# An antibody Fv against a Dendrothele bispora CENP-V/GFA domain-containing protein

Target sequence: MSSSQTREGTCLCEANKFTVKGDPMSYFVCHCSNCKKQAGSAFTACVVFKDENIDLTGSQNMGQFADSKTKSGSTMIRHFCNKCGSTMLARPDQNHLPNNWIVPASLIEGHEAWTPQKEFFSENKCAFVKDLEIISTDKA

Starting Fv, numbered sequentially along each chain: VH: EVQLVESGGGLVQPGGSLRLSCAASGFTLSYYIMHWVRQAPGKGLEWVASINPNQGNTYYADSVKGRFTISADTSKNTAYLQMNSLRAEDTAVYYCARPPKNPNLLFAMDYWGQGTLVTVSS VL: DIQMTQSPSSLSASVGDRVTITCRASQSISIFLAWYQQKPGKAPKLLIYSASRLQSGVPSRFSGSRSGTDFTLTISSLQPEDFATYYCQQNLITRTTFGEGTKVEIK

Modelled complex:
């Protein structure tokens, strides 16, 4: 895929818009309980973009949540739309050059063409997700 | 009306201790991350510490970590800064501050108190 | 830590002048920058958040802009009440930092 391709991302109400350039560095699914709660779903599906490849100029209506309940004591700064509550991008709270954003794939146009390459905490999969692991209907 | 009132400043010797209070009115303290920011005489603003009173999460600048403790008493709608092992460079006006409600930006500082002066001098 | 380098440290200007103040972040902070005005003997006042959004009640002569890690506060036509010190602040991470300040003096 072209690294010059630009895609729009939005929250549900479109009060917050952003653009990403190129393909994500990574696409992962996570089954941990915190990710499920944060996503309101049976799992999360998130892509990672370097900061240089995401433009948040149109995302000035976001609220923030400092998620500090981790084993390492590290804080995750999570963003959400302040109007509609859509879960938006997040990043680790770090002293070092933080340069990556974690973004729900579903916010970005064309995300359906992407395939997750990583899966975390698969032992915590909801039972029904295991049953969806192969979808094959050769017959209508 | 949102108001923040700092108190507890004063003159203290190096190595001494002070406890600052930030009394909040016009809002419920536990709904907001609260901040302490200081300003040395003739100098700029320096963030010191923050607390999420609901969850108890605390954050500190390196210059005060291990010496200062931020806390809150939600029943009194008051935040505190316990300052131990004070040094001359801690001399400053200390402000407490609260973020804006809309949008909910955790570390932007919309409401400020009038400040309380802490002087550390032998 | 993310350092915020603010310039100039002071300036003098006449009423009606266009004034610009710059702030550079030591690394990308995206849009997570605020501007504050502080008048002598007073607490700071939030002017701008998210790099370019005016806080409620702030006159429209104030504007903020971003180019990469460079941020600019502009006063389009300086008024006598704009005599103050201005601070930028990054709030990308919990360990928030302020610029050193720019003192604006009215001639």
């Amino acid at each position: 895929m072209s690294s010059s391709q630009t895609r729009e991302g939005t929250c549900l109400c479109e009060a917050n818009k952003f653009t990403v350039k190129g393909d994500p560095m990574s696409y992962f699914v996570c089954h941990c309980s915190n990710c499920k709660k944060q996503a309101g779903s049976a799992f999360t599906a998130c892509v990672v973009f370097k900061d240089e490849n995401i433009d948040l100029t149109g995302s000035q209506n976001m609220g923030q949540f400092a998620d500090s309940k981790t084993k390492s004591g590290s804080t995750m700064i999570r963003h959400f739309c302040n109007k509609c509550g859509s879960t938006m991008l997040a990043r680790p709270d770090q002293n070092h050059l933080p340069n990556n954003w974690i973004v729900p794939a579903s916010l970005i146009e064309g995300h359906e063409a992407w395939t997750p390459q990583k899966e975390f905490f698969s032992e915590n999969k909801c039972a029904f997700v295991k049953d969806l692991e192969i979808i094959s209907t050769d017959k209508a | 009306e949102v108001q923040l009132v700092e108190s507890g400043g004063g003159l203290v010797q190096p190595g001494g201790s002070l406890r600052l209070s930030c009394a909040a009115s016009g809002f419920t303290l536990s709904y907001y991350i609260m901040h302490w920011v200081r300003q040395a005489p003739g100098k700029g603003l320096e963030w010191v510490a923050s607390i999420n009173p609901n969850q108890g999460n605390t954050y500190y600048a390196d210059s005060v970590k291990g010496r200062f403790t931020i806390s809150a008493d939600t029943s009194k709608n008051t935040a505190y800064l316990q300052m131990n092992s004070l040094r001359a460079e801690d001399t400053a006006v200390y402000y407490c501050a609260r973020p804006p409600k809309n949008p909910n930006l955790l570390f932007a500082m919309d409401y400020w108190g009038q400040g309380t002066l802490v002087t550390v001098s032998s | 830590d993310i350092q915020m380098t603010q310039s100039p440290s002071s300036l003098s200007a006449s009423v009606g002048d266009r004034v610009t103040i710059t702030c550079r972040a030591s690394q990308s902070i995206s849009i997570f920058l605020a501007w504050y005005q502080q008048k002598p003997g007073k607490a700071p006042k939030l002017l701008i958040y998210s790099a370019s959004r005016l806080q409620s009640g702030v006159p429209s002569r104030f504007s903020g802009s971003r180019s990469g890690t460079d941020f600019t506060l502009t006063i389009s036509s300086l008024q006598p009440e704009d005599f103050a010190t201005y601070y930028c602040q990054q709030n990308l991470i919990t360990r928030t930092t302020f610029g050193e300040g720019t003192k604006v003096e009215i001639k």

All structures and binding changes here are computed predictions, not measurements.

## Heavy-chain CDR3 and light-chain CDR1

Trial 1 changes heavy-chain leucine 105 to glycine and light-chain asparagine 91 to glutamine. What this variant does to predicted binding, relative to the starting design, is reduce it sharply. Both original residues only graze target Gln64, with Leu105 also near Met62, yet the variant cannot be placed reliably. Glycine may loosen the loop, but the contacts do not explain the loss.

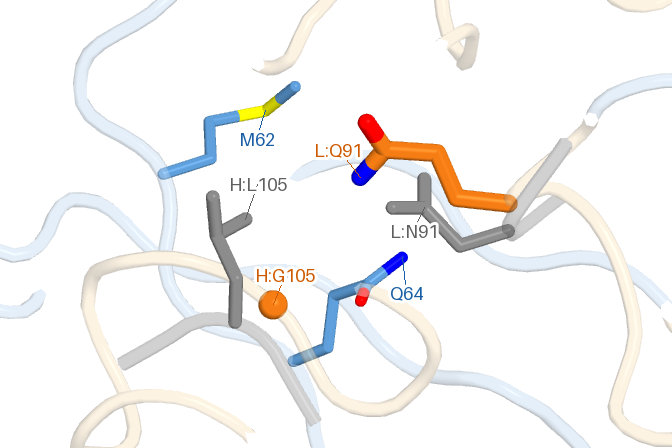
Heavy-chain leucine 105 to glycine and light-chain asparagine 91 to glutamine near target Met62 and Gln64, with old side chains gray, new ones orange and target residues blue. Here and below, any dashes link polar atoms that lie close in one sampled model; the text follows the consensus of the predictions, so the two can differ.

Trial 2 takes heavy-chain asparagine 102 to histidine and light-chain phenylalanine 32 to isoleucine. It would seem that these leave predicted affinity far lower. Asn102 hydrogen-bonds to target Asn82, while Phe32 rests against target Leu56, His79 and Trp101. No dependable complex emerges, and either the altered polar group or the missing ring could be responsible.

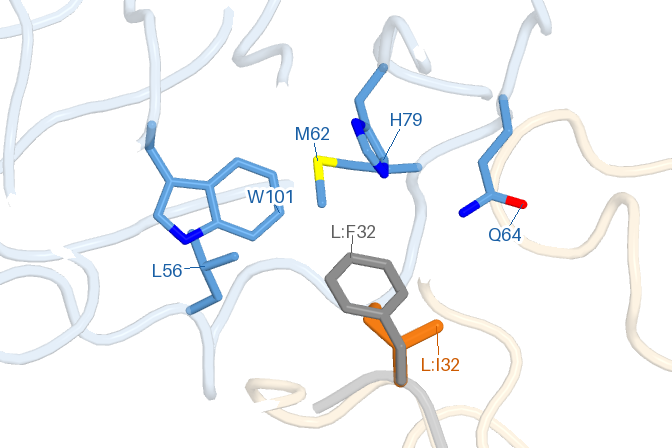
Light-chain phenylalanine 32 to isoleucine, overlaid on the earlier pose, with target Leu56, His79 and Trp101.

In trial 3, with light-chain glutamine 27 to valine, predicted binding holds steady. Gln27 lies against target Leu97 and Pro98. The shorter valine keeps only Leu97, while light-chain Ile2 picks up target Asn95. Glutamine's amide appears dispensable, but the working design stays unchanged.

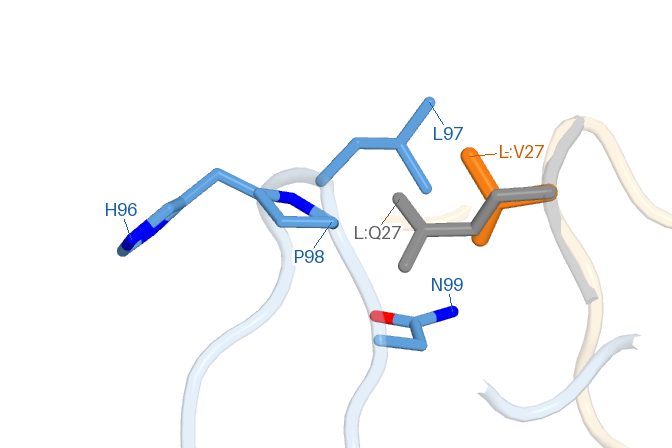
Light-chain glutamine 27 to valine beside target Leu97 and Pro98.

Trial 4, heavy-chain tyrosine 59 to histidine plus light-chain phenylalanine 32 to methionine, may render the binder much less potent at binding the target, as modelled. Tyr59, in CDR2, hydrogen-bonds to target Ser68, which the shorter histidine might not reach. Methionine is hydrophobic but lacks Phe32's flat face. The variant's placement is too uncertain to test either idea.

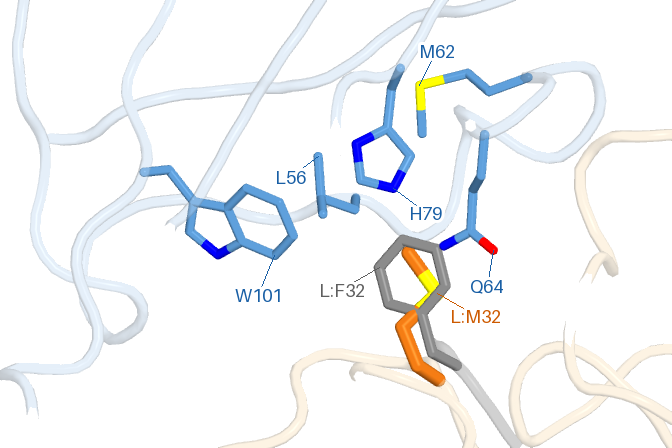
Light-chain phenylalanine 32 to methionine with target Leu56, His79 and Trp101.

If the binder is edited by heavy-chain leucine 105 to phenylalanine and light-chain serine 30 to glutamate, as in trial 5, it is predicted to bind far less strongly. Ser30 just brushes target Asp51, Leu56 and Trp101, and the variant finds no convincing fit. Glutamate could be repelled by Asp51, or the larger ring could crowd target Gln64.

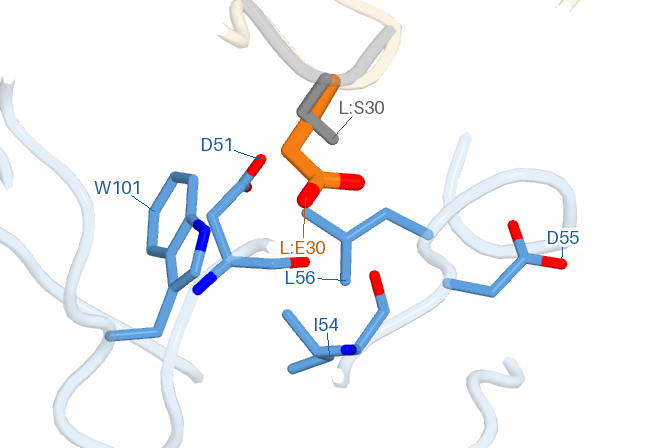
Light-chain serine 30 to glutamate, overlaid on the earlier pose, with target Asp51, Leu56 and Trp101.

Trial 6 changes heavy-chain leucine 106 to arginine. What this does to computed binding is cut it severely. Leu106 hydrogen-bonds through its backbone to target Gln64 and nestles against Gln64, Phe65 and Ala66. Arginine yields no trustworthy complex, plausibly because a long, charged side chain is hard to accommodate against this strand.

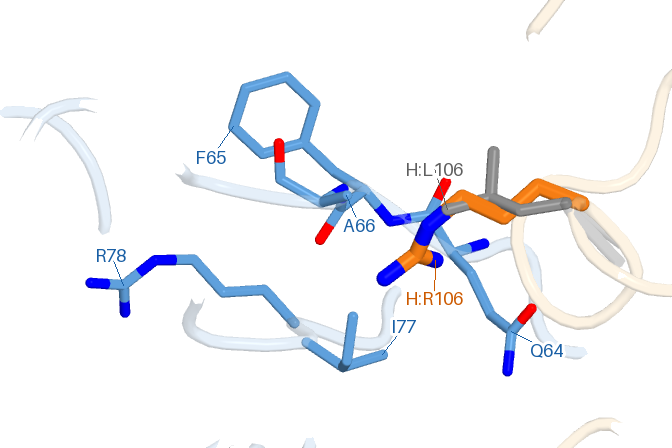
Heavy-chain leucine 106 to arginine, overlaid on the earlier pose, with target Gln64, Phe65 and Ala66.

Trial 7 combines heavy-chain proline 103 to isoleucine with light-chain phenylalanine 32 to lysine. These seem to leave modelled affinity much lower. Pro103 leans on target Asn82 and probably stiffens its loop, while lysine would bring a charge to Phe32's largely hydrophobic site. With no settled arrangement for the variant, both remain suspects.

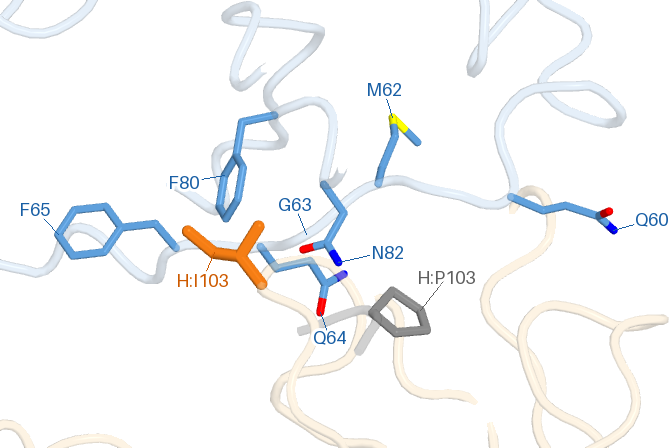
Heavy-chain proline 103 to isoleucine, overlaid on the earlier pose, with target Gln64, Phe80 and Asn82.

In trial 8, with light-chain phenylalanine 32 to methionine and light-chain isoleucine 93 to leucine, predicted binding weakens greatly. Ile93 only skims target Asp93 and Gln94, and the variant has no reliable placement. Every replacement of Phe32 so far accompanies a large loss, which suggests the ring matters, although none is made alone.

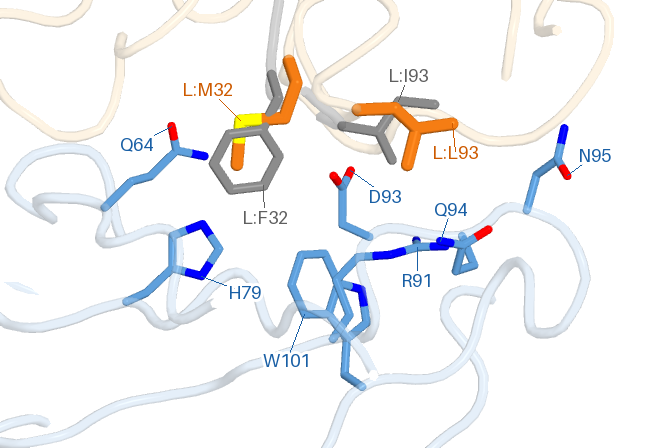
Light-chain phenylalanine 32 to methionine and isoleucine 93 to leucine, with target His79, Trp101, Asp93 and Gln94.

## Around the target's Gln64 strand

Trial 9, heavy-chain asparagine 57 to alanine plus heavy-chain asparagine 104 to glutamine, may render the binder more potent at binding the target, by prediction. Gln104 keeps the backbone-to-backbone hydrogen bond with target Gln64 and its backbone bond to Asn82, and its longer side chain now also reaches the Gln64 backbone. Ala57 gives up a hydrogen bond to target Ser68, but heavy-chain Gln55 gains one to that residue's backbone. Heavy-chain Leu106 also meets target Ile77, while light-chain Thr94 sits less snugly on target Asp93. The credit cannot be divided, and both substitutions enter the working design.

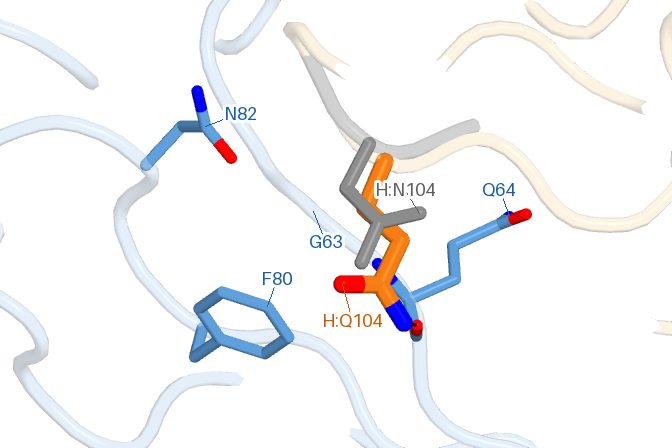
Heavy-chain asparagine 104 to glutamine with target Gln64, Phe80 and Asn82.

If the working design is edited by heavy-chain leucine 105 to threonine and light-chain serine 28 to histidine, in trial 10, it is expected to bind much less strongly. His28 touches target Asp51 without serine's hydrogen bond, and Thr105 makes weaker contact with target Gln64 than leucine does. Heavy-chain Asn102 and Gln104 lose their bonds to target Asn82, and Gln104 its backbone pairing with Gln64. Leu105 may therefore brace the loop, though the histidine could contribute to the loss.

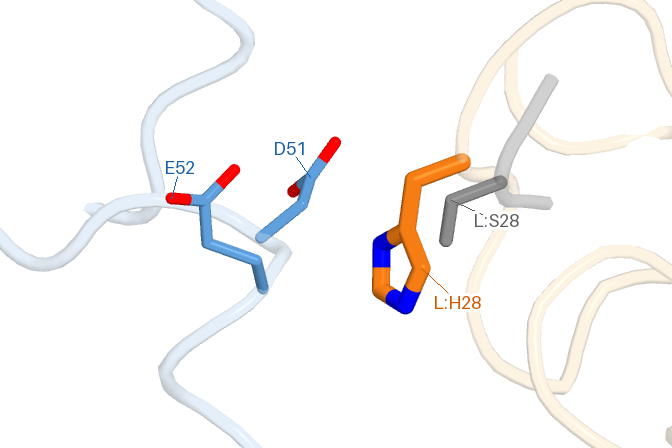
Light-chain serine 28 to histidine beside target Asp51 and Glu52.

Trial 11 changes heavy-chain leucine 106 to methionine. What this does to predicted binding is essentially nothing. Methionine keeps the backbone bond and the contacts with target Gln64, Phe65 and Ala66, but misses Ile77. In the light chain, Asn91 gains a backbone bond to Gln64 and Thr94 closes on target Asp93, while Arg66 loses its salt bridge to target Asp55. Set beside arginine, this suggests the site prefers an uncharged, hydrophobic side chain. Leucine stays.

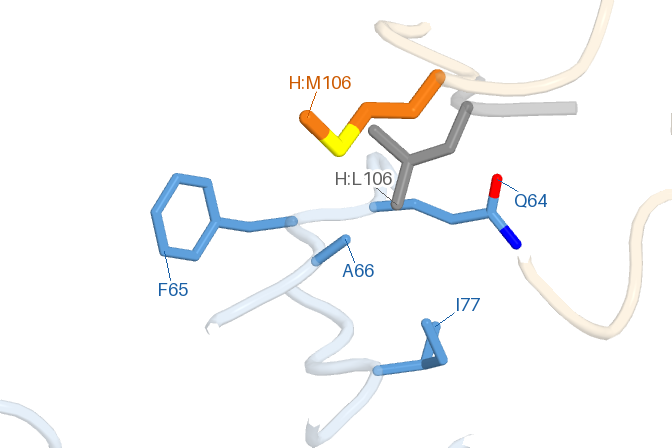
Heavy-chain leucine 106 to methionine with target Gln64, Phe65, Ala66 and Ile77.

## The light-chain loops

Trial 12 takes light-chain serine 30 to glutamine, which seems to leave predicted affinity higher. Serine hardly reaches target Asp51 and Leu56. Glutamine hydrogen-bonds to the backbone of Asp51, Ile54 and Leu56 and to the Asp51 side chain, and lies against Leu56 and Trp101. Its neutral amide can both donate and accept hydrogen bonds, which probably suits this site better than the similarly sized glutamate of trial 5. Gln30 joins the working design.

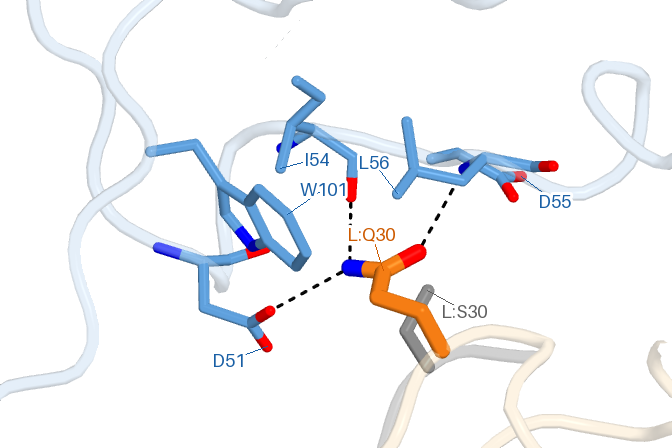
Light-chain serine 30 to glutamine with target Asp51, Ile54, Leu56 and Trp101.

In trial 13, with light-chain glutamine 55 to alanine and light-chain isoleucine 93 to serine, modelled binding holds steady. Position 55 has no lasting target contact in either form. Ile93 by now rests against target Asp93, Gln94 and Asn95, and serine trades this for a hydrogen bond to Asn95. Light-chain Ser50 loses its backbone bond to target Gln60. Neither substitution is kept.

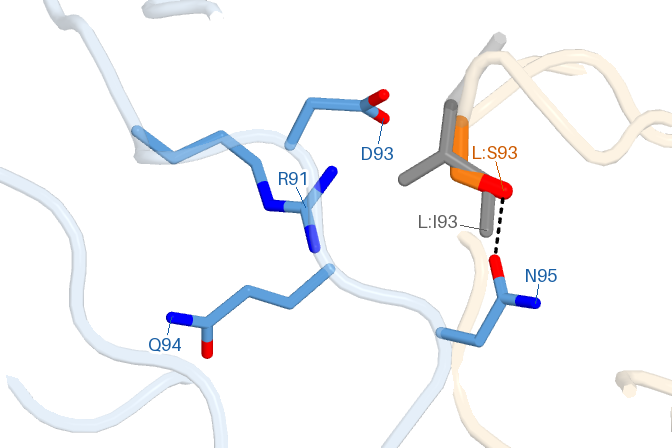
Light-chain isoleucine 93 to serine with target Asp93, Gln94 and Asn95.

Trial 14, heavy-chain tyrosine 32 to isoleucine plus light-chain isoleucine 93 to serine, may leave the binder about equally potent in the prediction. Heavy-chain position 32 makes no steady contact, and Ser93 again bonds to target Asn95. Heavy-chain Gln104 loses its side-chain bond to target Gln64 and its bond to Asn82, and heavy-chain Phe107 leaves target Ile77. This polar target loop seems to accept either hydrogen bonding or close packing from position 93. The working design is unchanged.

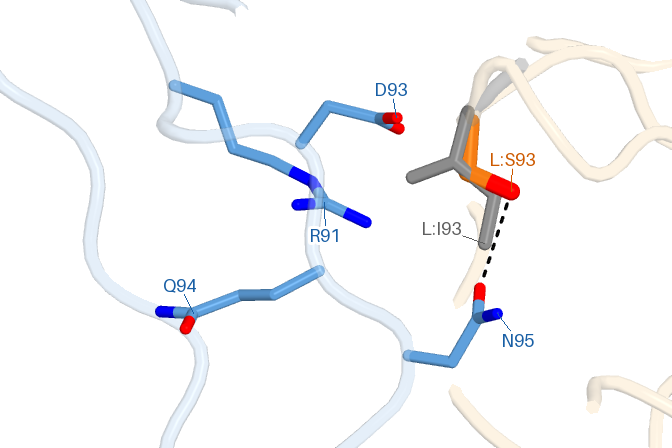
Light-chain isoleucine 93 to serine near target Arg91, Asp93 and Asn95.

If the binder is edited by light-chain threonine 94 to tyrosine, in trial 15, it is predicted to bind about as strongly. Tyrosine keeps the backbone bond and close contact with target Asp93 but drops threonine's side-chain bond, which thus appears optional. Heavy-chain Gln104 also loses touch with target Phe80 and Asn82. Threonine is retained.

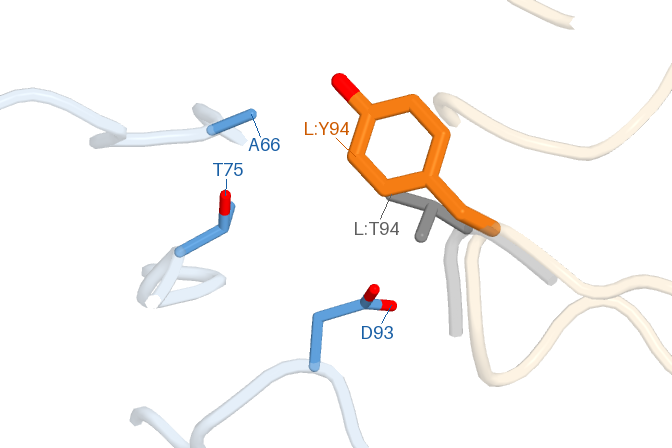
Light-chain threonine 94 to tyrosine with target Ala66, Thr75 and Asp93.

## The heavy-chain loops

Trial 16 changes heavy-chain isoleucine 33 to phenylalanine and heavy-chain asparagine 52 to aspartate. What this variant does to predicted binding is improve it. Isoleucine only grazes target Ala66, whereas the larger ring settles against it. Position 52 stays at the fringe of Ala66, and heavy-chain Gln55 gains a hydrogen bond to the Ala66 backbone. Better filling by phenylalanine is a plausible cause, but aspartate may help position Gln55. Both are carried forward.

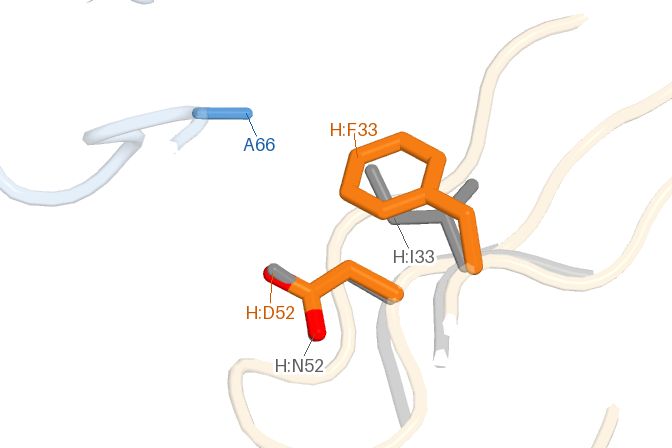
Heavy-chain isoleucine 33 to phenylalanine and asparagine 52 to aspartate beside target Ala66.

Trial 17 pairs heavy-chain leucine 29 with a change to isoleucine and heavy-chain aspartate 110 with a change to glycine. It would seem that these leave computed affinity where it was. Neither position holds a target contact before or after, consistent with the unchanged outcome, and neither substitution is adopted.

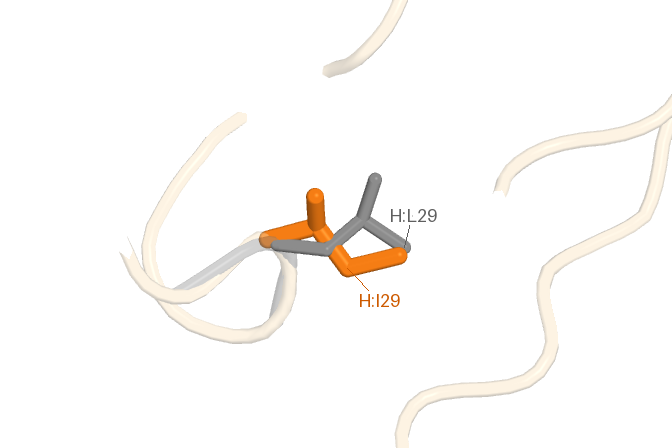
Heavy-chain leucine 29 to isoleucine, with no target residue close enough to draw.

## The whole interface

The best design is that of trial 16, with heavy-chain Phe33, Asp52, Ala57 and Gln104 and light-chain Gln30. It has a confidently modelled interface and is predicted to bind far better than the start.

Final Fv: VH: EVQLVESGGGLVQPGGSLRLSCAASGFTLSYYFMHWVRQAPGKGLEWVASIDPNQGATYYADSVKGRFTISADTSKNTAYLQMNSLRAEDTAVYYCARPPKNPQLLFAMDYWGQGTLVTVSS VL: DIQMTQSPSSLSASVGDRVTITCRASQSIQIFLAWYQQKPGKAPKLLIYSASRLQSGVPSRFSGSRSGTDFTLTISSLQPEDFATYYCQQNLITRTTFGEGTKVEIK

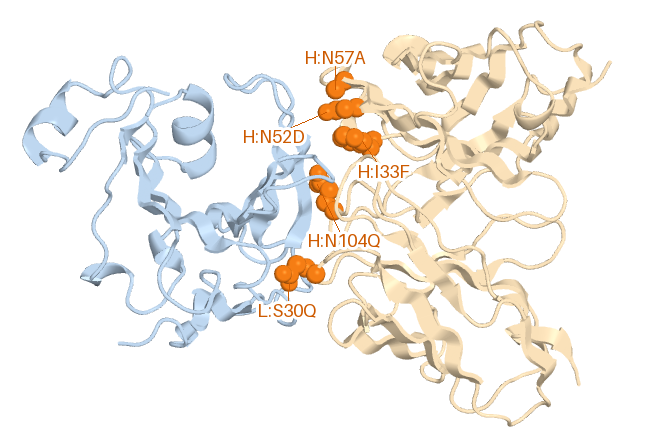
The final complex, with the target pale blue, the binder pale orange and side chains that differ from the start as orange spheres.

Along the target's Gln64 to Ala66 strand, the predictions favor backbone hydrogen bonds from heavy-chain positions 104 and 106, with leucine at 105 and leucine or methionine at 106. They favor heavy-chain Gln104 together with Ala57, and Phe33 together with Asp52. Heavy-chain Asn102 and Pro103 meet target Asn82, and heavy-chain Gln55 bonds to Ala66 and Ser68.

Around target Asp51, Leu56 and Trp101, they favor a long, neutral amide at light-chain 30, the one gain traced to a single substitution, alongside an aromatic ring at 32 and a small hydrogen-bonding residue at 28. Light-chain CDR2 engages target Gln60 and light-chain Arg66 pairs with Asp55, while light-chain positions 27, 93 and 94 tolerate some variation.

The clearest thing to avoid is arginine at heavy-chain 106. Replacing light-chain Phe32 or heavy-chain Leu105, or placing an acid at light-chain 30, also looks unfavorable, though that evidence comes only from paired substitutions.